# A helical minibinder against a Methylophaga cupin

The binder covers a patch of β-strands and neighboring loops on a cupin from Methylophaga. The surface mixes aromatic rings, prolines, acidic side chains and glycine-rich backbone.

Target sequence: MKHFSLWCLVSLIVFTGKLAADDQAYSGQNLLQSGVDVLGQPLVYPEGTPRITSDIITLAPGEAGKPHIHQIPMFAYVLSGSISVDYGEHGVRTFNAGEALLEAQNVVHFGFNPGSEPVSLLVVYIGSEDLPNASLP

Starting 77-residue binder: MLSFEEEIIAAEKKGDDAPFRQAVYREAFKELGEIDPEIFSELRRKYAKLARETGDYRKHAREFIKRLKEKQEEKKQ

Structure prediction before any mutation:
């Protein structure tokens, strides 16, 4: 206890020891803050007139989606279950309930449910009127 | 719904690894009831490459499923 207040004072501290909760308008949990996608690639917002689309996607046990690409950023949050995503040469990643991600931009991928329970995701396409939310390769 | 064989033929015609991996995944899940995504990830590069290099997508799809079953059984022990 005593040691923490000491450092806060010396190192311009106030940024290291500031009371994190005091700056929030509401109590909450940060799920994600990032400028890069799941593969570490910088995200690029589309030009043109914005068009946000949000869907609930569900995969039954064993179900897989078609391989596809997003030219635009996509946020996803796993509501229940688990989803695995095949990113081709970049490997397979698994996301569990309560996890959020910024989907790979401009990389062919497909999601699949390798488990025994359904998976449900909230997805948000951060798109524009001039681009599709997804394309087939 | 395409059958496993139909999906493999489509992947072969396109020379495309993603339809091949999907076909294997679906057939393997049908046979095994569950897939360990880490084991799937580990094996898919090898068998997708072999399928492309030899052109024998059916053979390497079957080898992939067989090997996947073996490794999942080993992990359970």
């Amino acid at each position: 206890m005593k040691h923490f207040s000491l450092w806060c004072l010396v190192s311009l501290i106030v940024f290291t020891g500031k009371l994190a909760a005091d700056d929030q308008a509401y109590s909450g949990q940060n799920l994600l803050q990032s400028g890069v996608d799941v593969l570490g690639q910088p995200l690029v917002y589309p030009e043109g007139t914005p068009r946000i689309t949000s869907d609930i996607i569900t995969l039954a046990p064993g179900e897989a989606g078609k391989p596809h690409i997003h030219q635009i950023p996509m946020f996803a949050y796993v509501l229940s279950g688990s989803i695995s995503v095949d990113y081709g040469e970049h490997g397979v990643r698994t996301f569990n309930a309560g996890e959020a991600l910024l989907e790979a931009q401009n990389v062919v991928h497909f999601g699949f449910n390798p488990g025994s329970e359904p998976v449900s995701l909230l997805v948000v396409y951060i798109g524009s009127e001039d681009l599709p939310n997804a394309s087939l390769p | 719904m395409l059958s496993f064989e139909e999906e493999i033929i489509a992947a072969e015609k396109k020379g495309d690894d993603a339809p091949f991996r999907q076909a294997v995944y679906r057939e393997a899940f049908k046979e095994l009831g569950e897939i360990d995504p880490e084991i799937f990830s580990e094996l898919r590069r090898k068998y997708a490459k072999l399928a492309r290099e030899t052109g024998d997508y059916r053979k390497h799809a079957r080898e992939f499923i067989k090997r996947l079953k073996e490794k999942q059984e080993e992990k359970k022990q």

All structures and outcomes here are computed, and none has been confirmed by experiment. Each variant is compared with the parent sequence, the best design up to that point.

## R21E and S41V

R21E with S41V is predicted to weaken binding greatly. In the parent, Arg21 of binder helix 2 forms a salt bridge with target Asp86, while Ser41 of helix 3 hydrogen-bonds to the target's Val92 backbone. The variant has no reliable pose. Charge repulsion is plausible, but valine could also contribute.

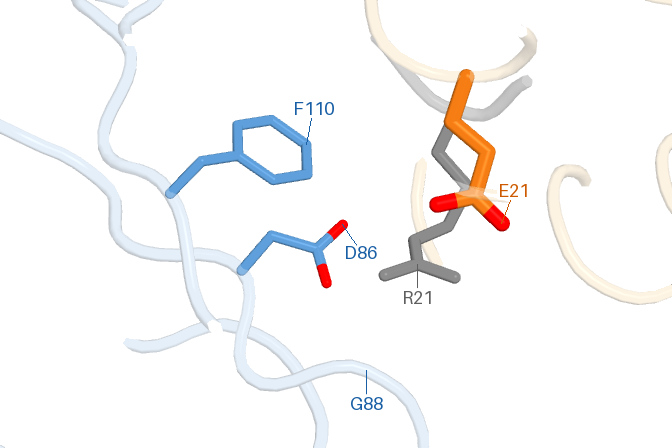
R21E near target Asp86 and Phe110, with the old side chain gray, the new orange and target residues blue. The close-ups each come from a single predicted structure, whose polar contacts are dashed; the text follows the consensus of the predictions, so the two can differ.

## A18H and R21K

This pair is unfavorable in the prediction. Binder Ala18, in helix 2, rests against target Pro67, and histidine adds polar bulk there. Lysine keeps the charge at position 21, yet no dependable complex emerges.

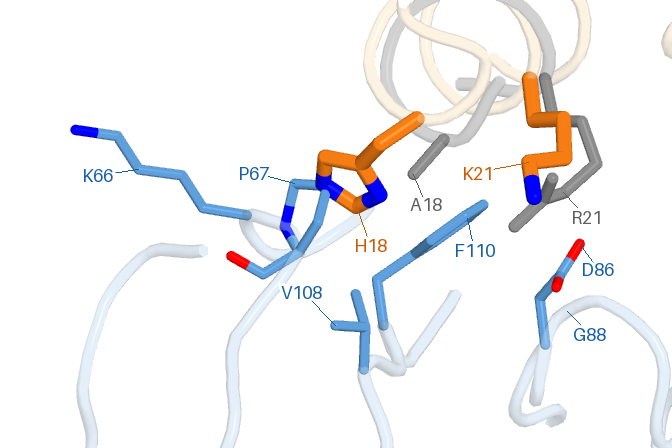
A18H and R21K overlaid on the parent's pose, near target Pro67, Asp86 and Phe110.

## R21E and R45N

The computed effect on binding is detrimental. Glutamate again replaces the binder's partner for target Asp86, and helix 3 loses Arg45, which hydrogen-bonds to the target's Glu89 backbone. Placement is uncertain, so repulsion remains an inference.

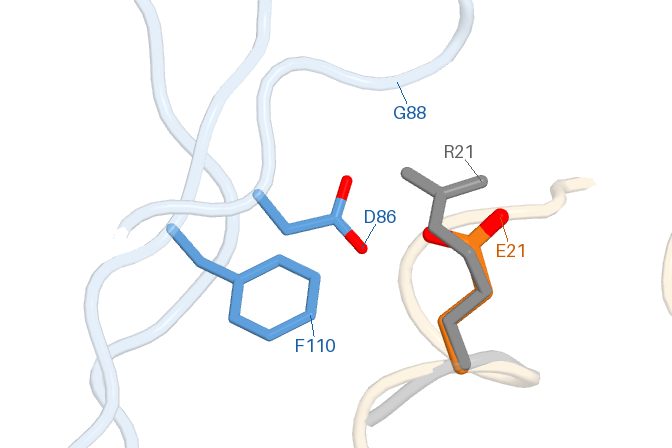
R21E overlaid on the parent's pose, near target Asp86 and Phe110.

## A18M and R21S

Predicted affinity improves, and this variant becomes the parent. Binder Met18 keeps alanine's contact with target Pro67 and extends to Asp86, Val108 and Phe110. Binder Ser21 trades the Asp86 salt bridge for a hydrogen bond. The small serine may make room for methionine's greasy chain, though neither mutation is tested alone.

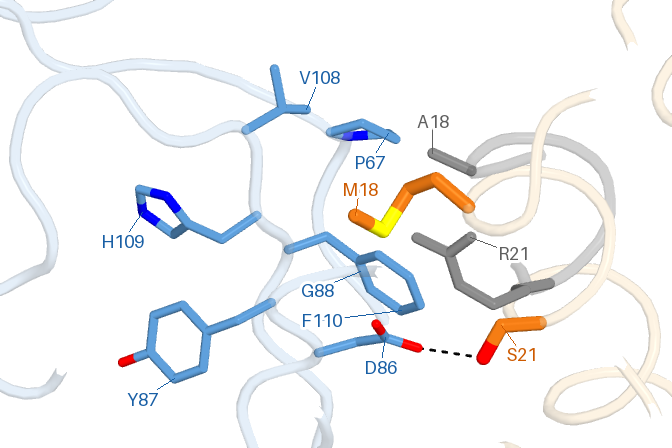
A18M and R21S among target Pro67, Asp86, Val108 and Phe110.

## Y25S and F40A

The modelled consequence for complex formation is a large loss. Binder Tyr25, in helix 2, lies against target Gly62, Ala64, Phe112 and Pro114, while Phe40, in helix 3, covers target Val92 and Phe112. Removing both rings probably strips away central packing, and no credible pose remains.

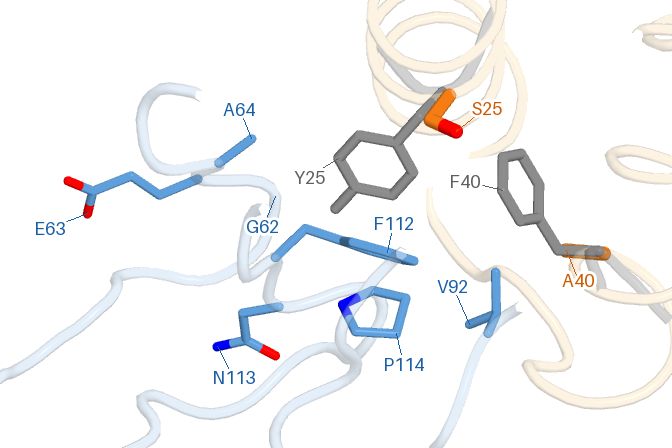
Y25S and F40A overlaid on the parent's pose, near target Val92, Phe112 and Pro114.

## Y25K and R45K

These mutations are expected to weaken binding sharply, and the binder's position becomes uncertain. Its Arg45 only grazes target His90 and Gly91 in this parent, so suspicion falls on Lys25, which substitutes a flexible, charged chain for a well-packed ring.

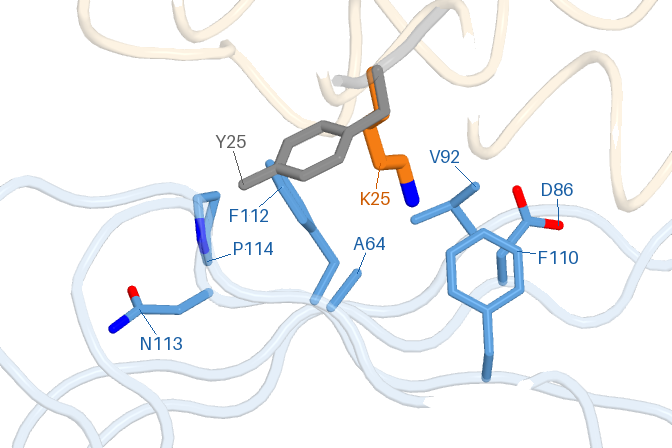
Y25K near target Ala64, Phe112 and Pro114.

## R26F and R44Y

The prediction is strongly unfavorable. Binder position 26, in helix 2, makes only glancing contact as either residue. In helix 3, Tyr44 gives up arginine's salt bridge to target Asp86 and meets Ala64 and Phe110 as the pose shifts. Binder Ser21 also loses its bond to Asp86, suggesting that Arg44 helps hold the helices in register.

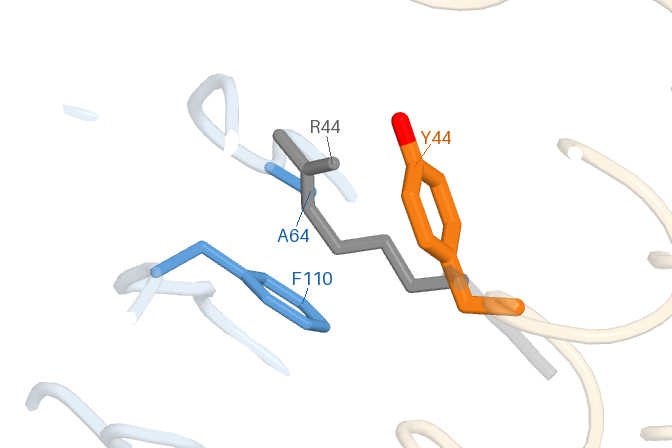
R44Y near target Ala64 and Phe110, with the parent overlaid on the new pose.

## I35E

The predicted effect of I35E is severely detrimental, with no trustworthy pose. Ile35, in the binder loop between helices 2 and 3, touches target Pro114 and shares a backbone hydrogen bond with it. Glutamate could make that bond too, so the likely cost is lost hydrophobic packing or a disturbed loop.

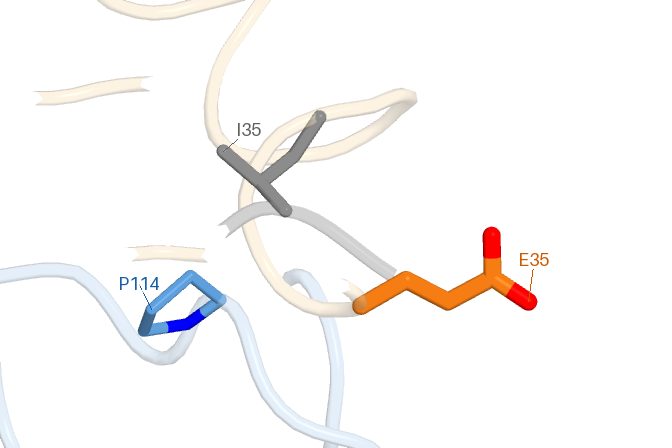
I35E overlaid on the parent's pose, beside target Pro114.

## Y25F

Computed affinity improves greatly, and Y25F is carried forward. Binder Tyr25 hydrogen-bonds to the backbone of target Gly62 and Asn113. Phenylalanine gives up both bonds but nestles against Gly62, Phe112, Asn113 and Pro114. Burying a hydroxyl means stripping away its water, and these bonds may not repay that cost.

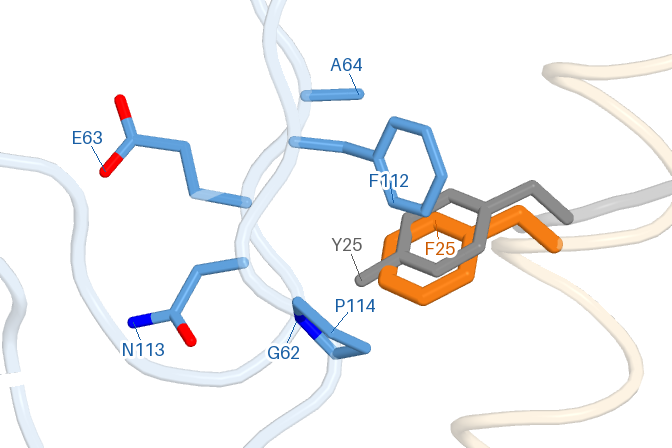
Y25F among target Gly62, Phe112, Asn113 and Pro114.

## F25Y and E34D

For complex formation, this pair means a predicted loss. Binder Tyr25 regains its hydrogen bonds, while the shorter Asp34 in the binder loop loses glutamate's contact with target Gly115 and merely brushes Pro114. The result fits a preference for phenylalanine, though Asp34 may share the blame.

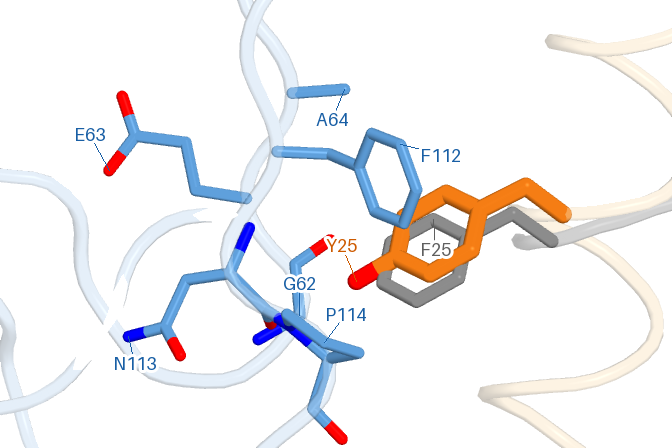
F25Y near target Gly62, Phe112, Asn113 and Pro114.

## H60M

H60M leaves predicted binding essentially as it is, and the parent stays. Neither histidine nor methionine at this position in binder helix 4 makes lasting contact with the target.

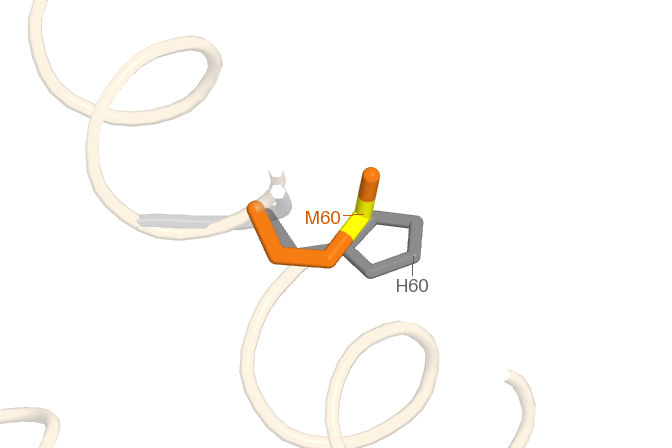
H60M, with no target residue close enough to draw.

## M18L and F25I

The modelled result is unfavorable. Binder Leu18 retains target Pro67, Val108 and Phe110 and picks up Asp86, but misses methionine's contacts with Tyr87, Gly88 and His109. Binder Ile25 touches Phe110 and Phe112 but leaves Gly62, Asn113 and Pro114. Both replacements are hydrophobic, so reach and shape probably matter.

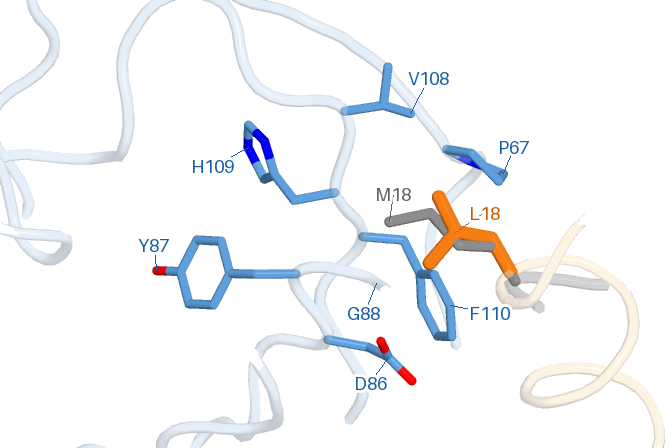
M18L among target Pro67, Tyr87, Gly88, Val108 and Phe110.

## R26N and R44H

The expected effect on binding is heavily detrimental. Binder position 26 stays peripheral. His44 still touches target Val92, but replaces arginine's salt bridge to Asp86 with a hydrogen bond and loses Gly88. A shorter, mostly neutral side chain seems a poor substitute, although Asn26 cannot be ruled out.

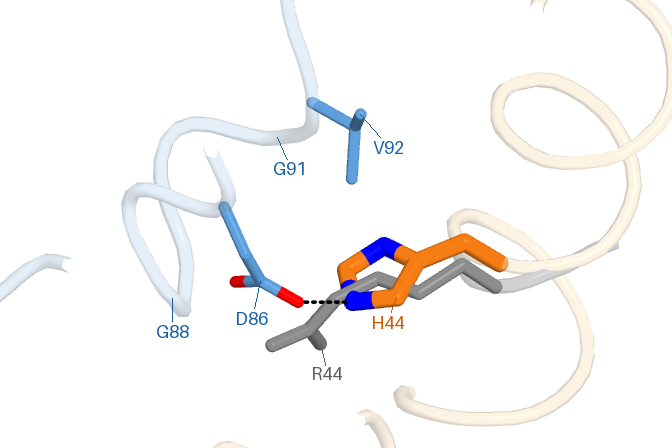
R44H near target Asp86, Gly88 and Val92.

## F29H and R45I

Predicted affinity rises, and both mutations enter the parent sequence. His29, in binder helix 2, preserves phenylalanine's packing on target Pro61, Gly62 and Pro114 and adds hydrogen bonds to the Gly62 and Gly115 backbone. Binder Ile45 skims target Gly91, where arginine had no stable contact. Histidine is the likelier contributor, but the pair does not prove it.

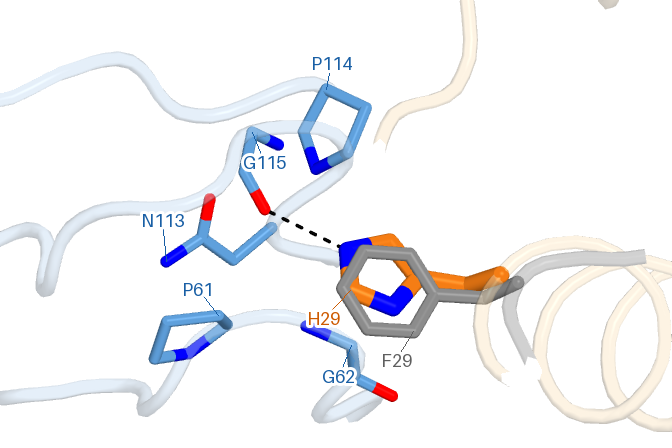
F29H among target Pro61, Gly62, Pro114 and Gly115.

## E34N and F40K

The computed consequence is a large loss, with no convincing pose. In the parent, binder Glu34 contacts target Gly115 and hydrogen-bonds to Ser116, and asparagine may be too short for this. Binder Lys40 puts a charge where a ring covers target Val92 and Phe112, probably a poor match.

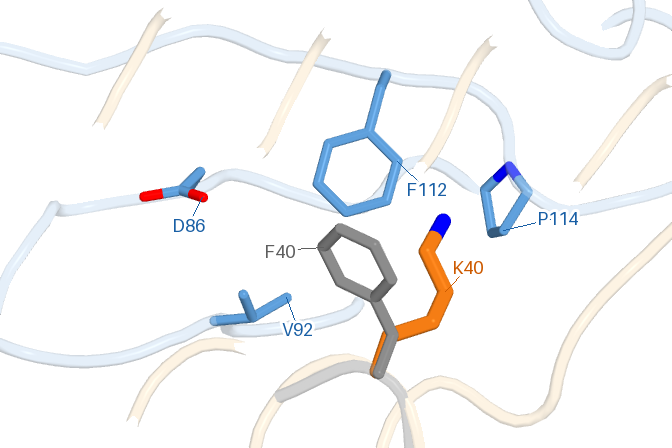
F40K overlaid on the parent's pose, near target Val92 and Phe112.

## F25W and I45A

This pair is predicted to weaken binding. Binder Trp25 keeps target Phe112, Asn113 and Pro114 but loses Gly62 and Ala64, suggesting that the larger ring fits less snugly. Ala45 gives up only a faint touch on target Gly91.

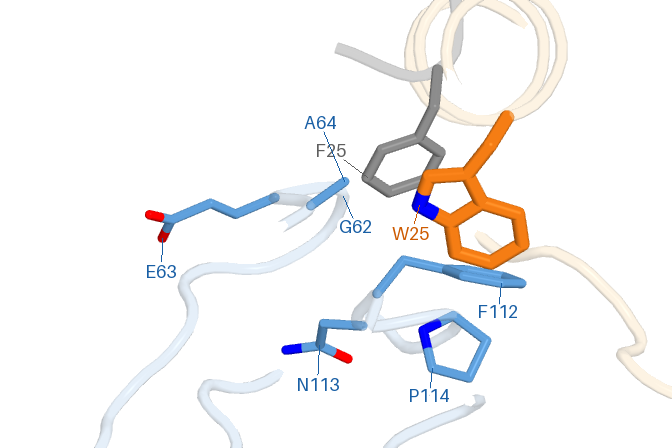
F25W near target Gly62, Ala64, Phe112 and Pro114.

## What this target wants from a binder

The best design carries A18M, R21S, Y25F, F29H and R45I. It has a confidently modelled interface and is predicted to bind far better than the start.

Final sequence: MLSFEEEIIAAEKKGDDMPFSQAVFREAHKELGEIDPEIFSELRIKYAKLARETGDYRKHAREFIKRLKEKQEEKKQ

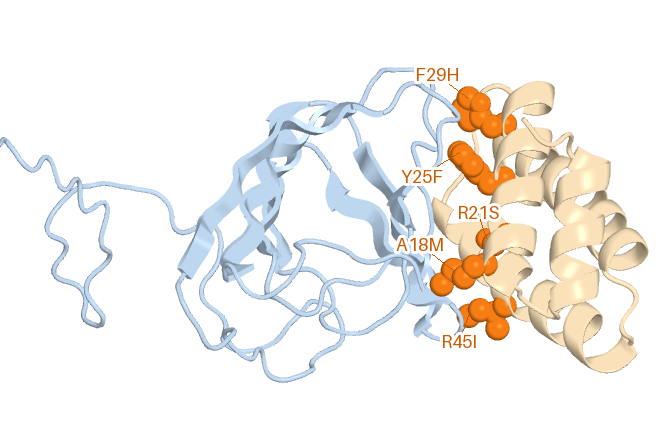
The final complex, with the target pale blue, the binder pale orange and mutated side chains as orange spheres.

The predictions favor a hydrophobic center, with binder Phe25 and Phe40 against target Phe112 and Ile35 against Pro114. Nearby, they favor a long, flexible Met18 reaching target Pro67, Val108 and Phe110, paired with a small Ser21.

Polar contacts surround this center. Binder Arg44 and Ser21 engage target Asp86, His29 bonds to loop backbone, and Glu34 reaches Ser116. Binder Gln22, Arg26 and Ser41 also bond to target backbone, although their individual importance is untested. Binder positions 45 and 60 contribute little direct contact.

The predictions argue against charges at binder positions 25, 35 and 40, glutamate at 21, and replacing Arg44. At position 25, they favor plain phenylalanine over smaller, larger or hydroxyl-bearing alternatives. Because most mutations come in pairs, the firmest lessons are to choose Phe25 over tyrosine and to keep glutamate out of position 35.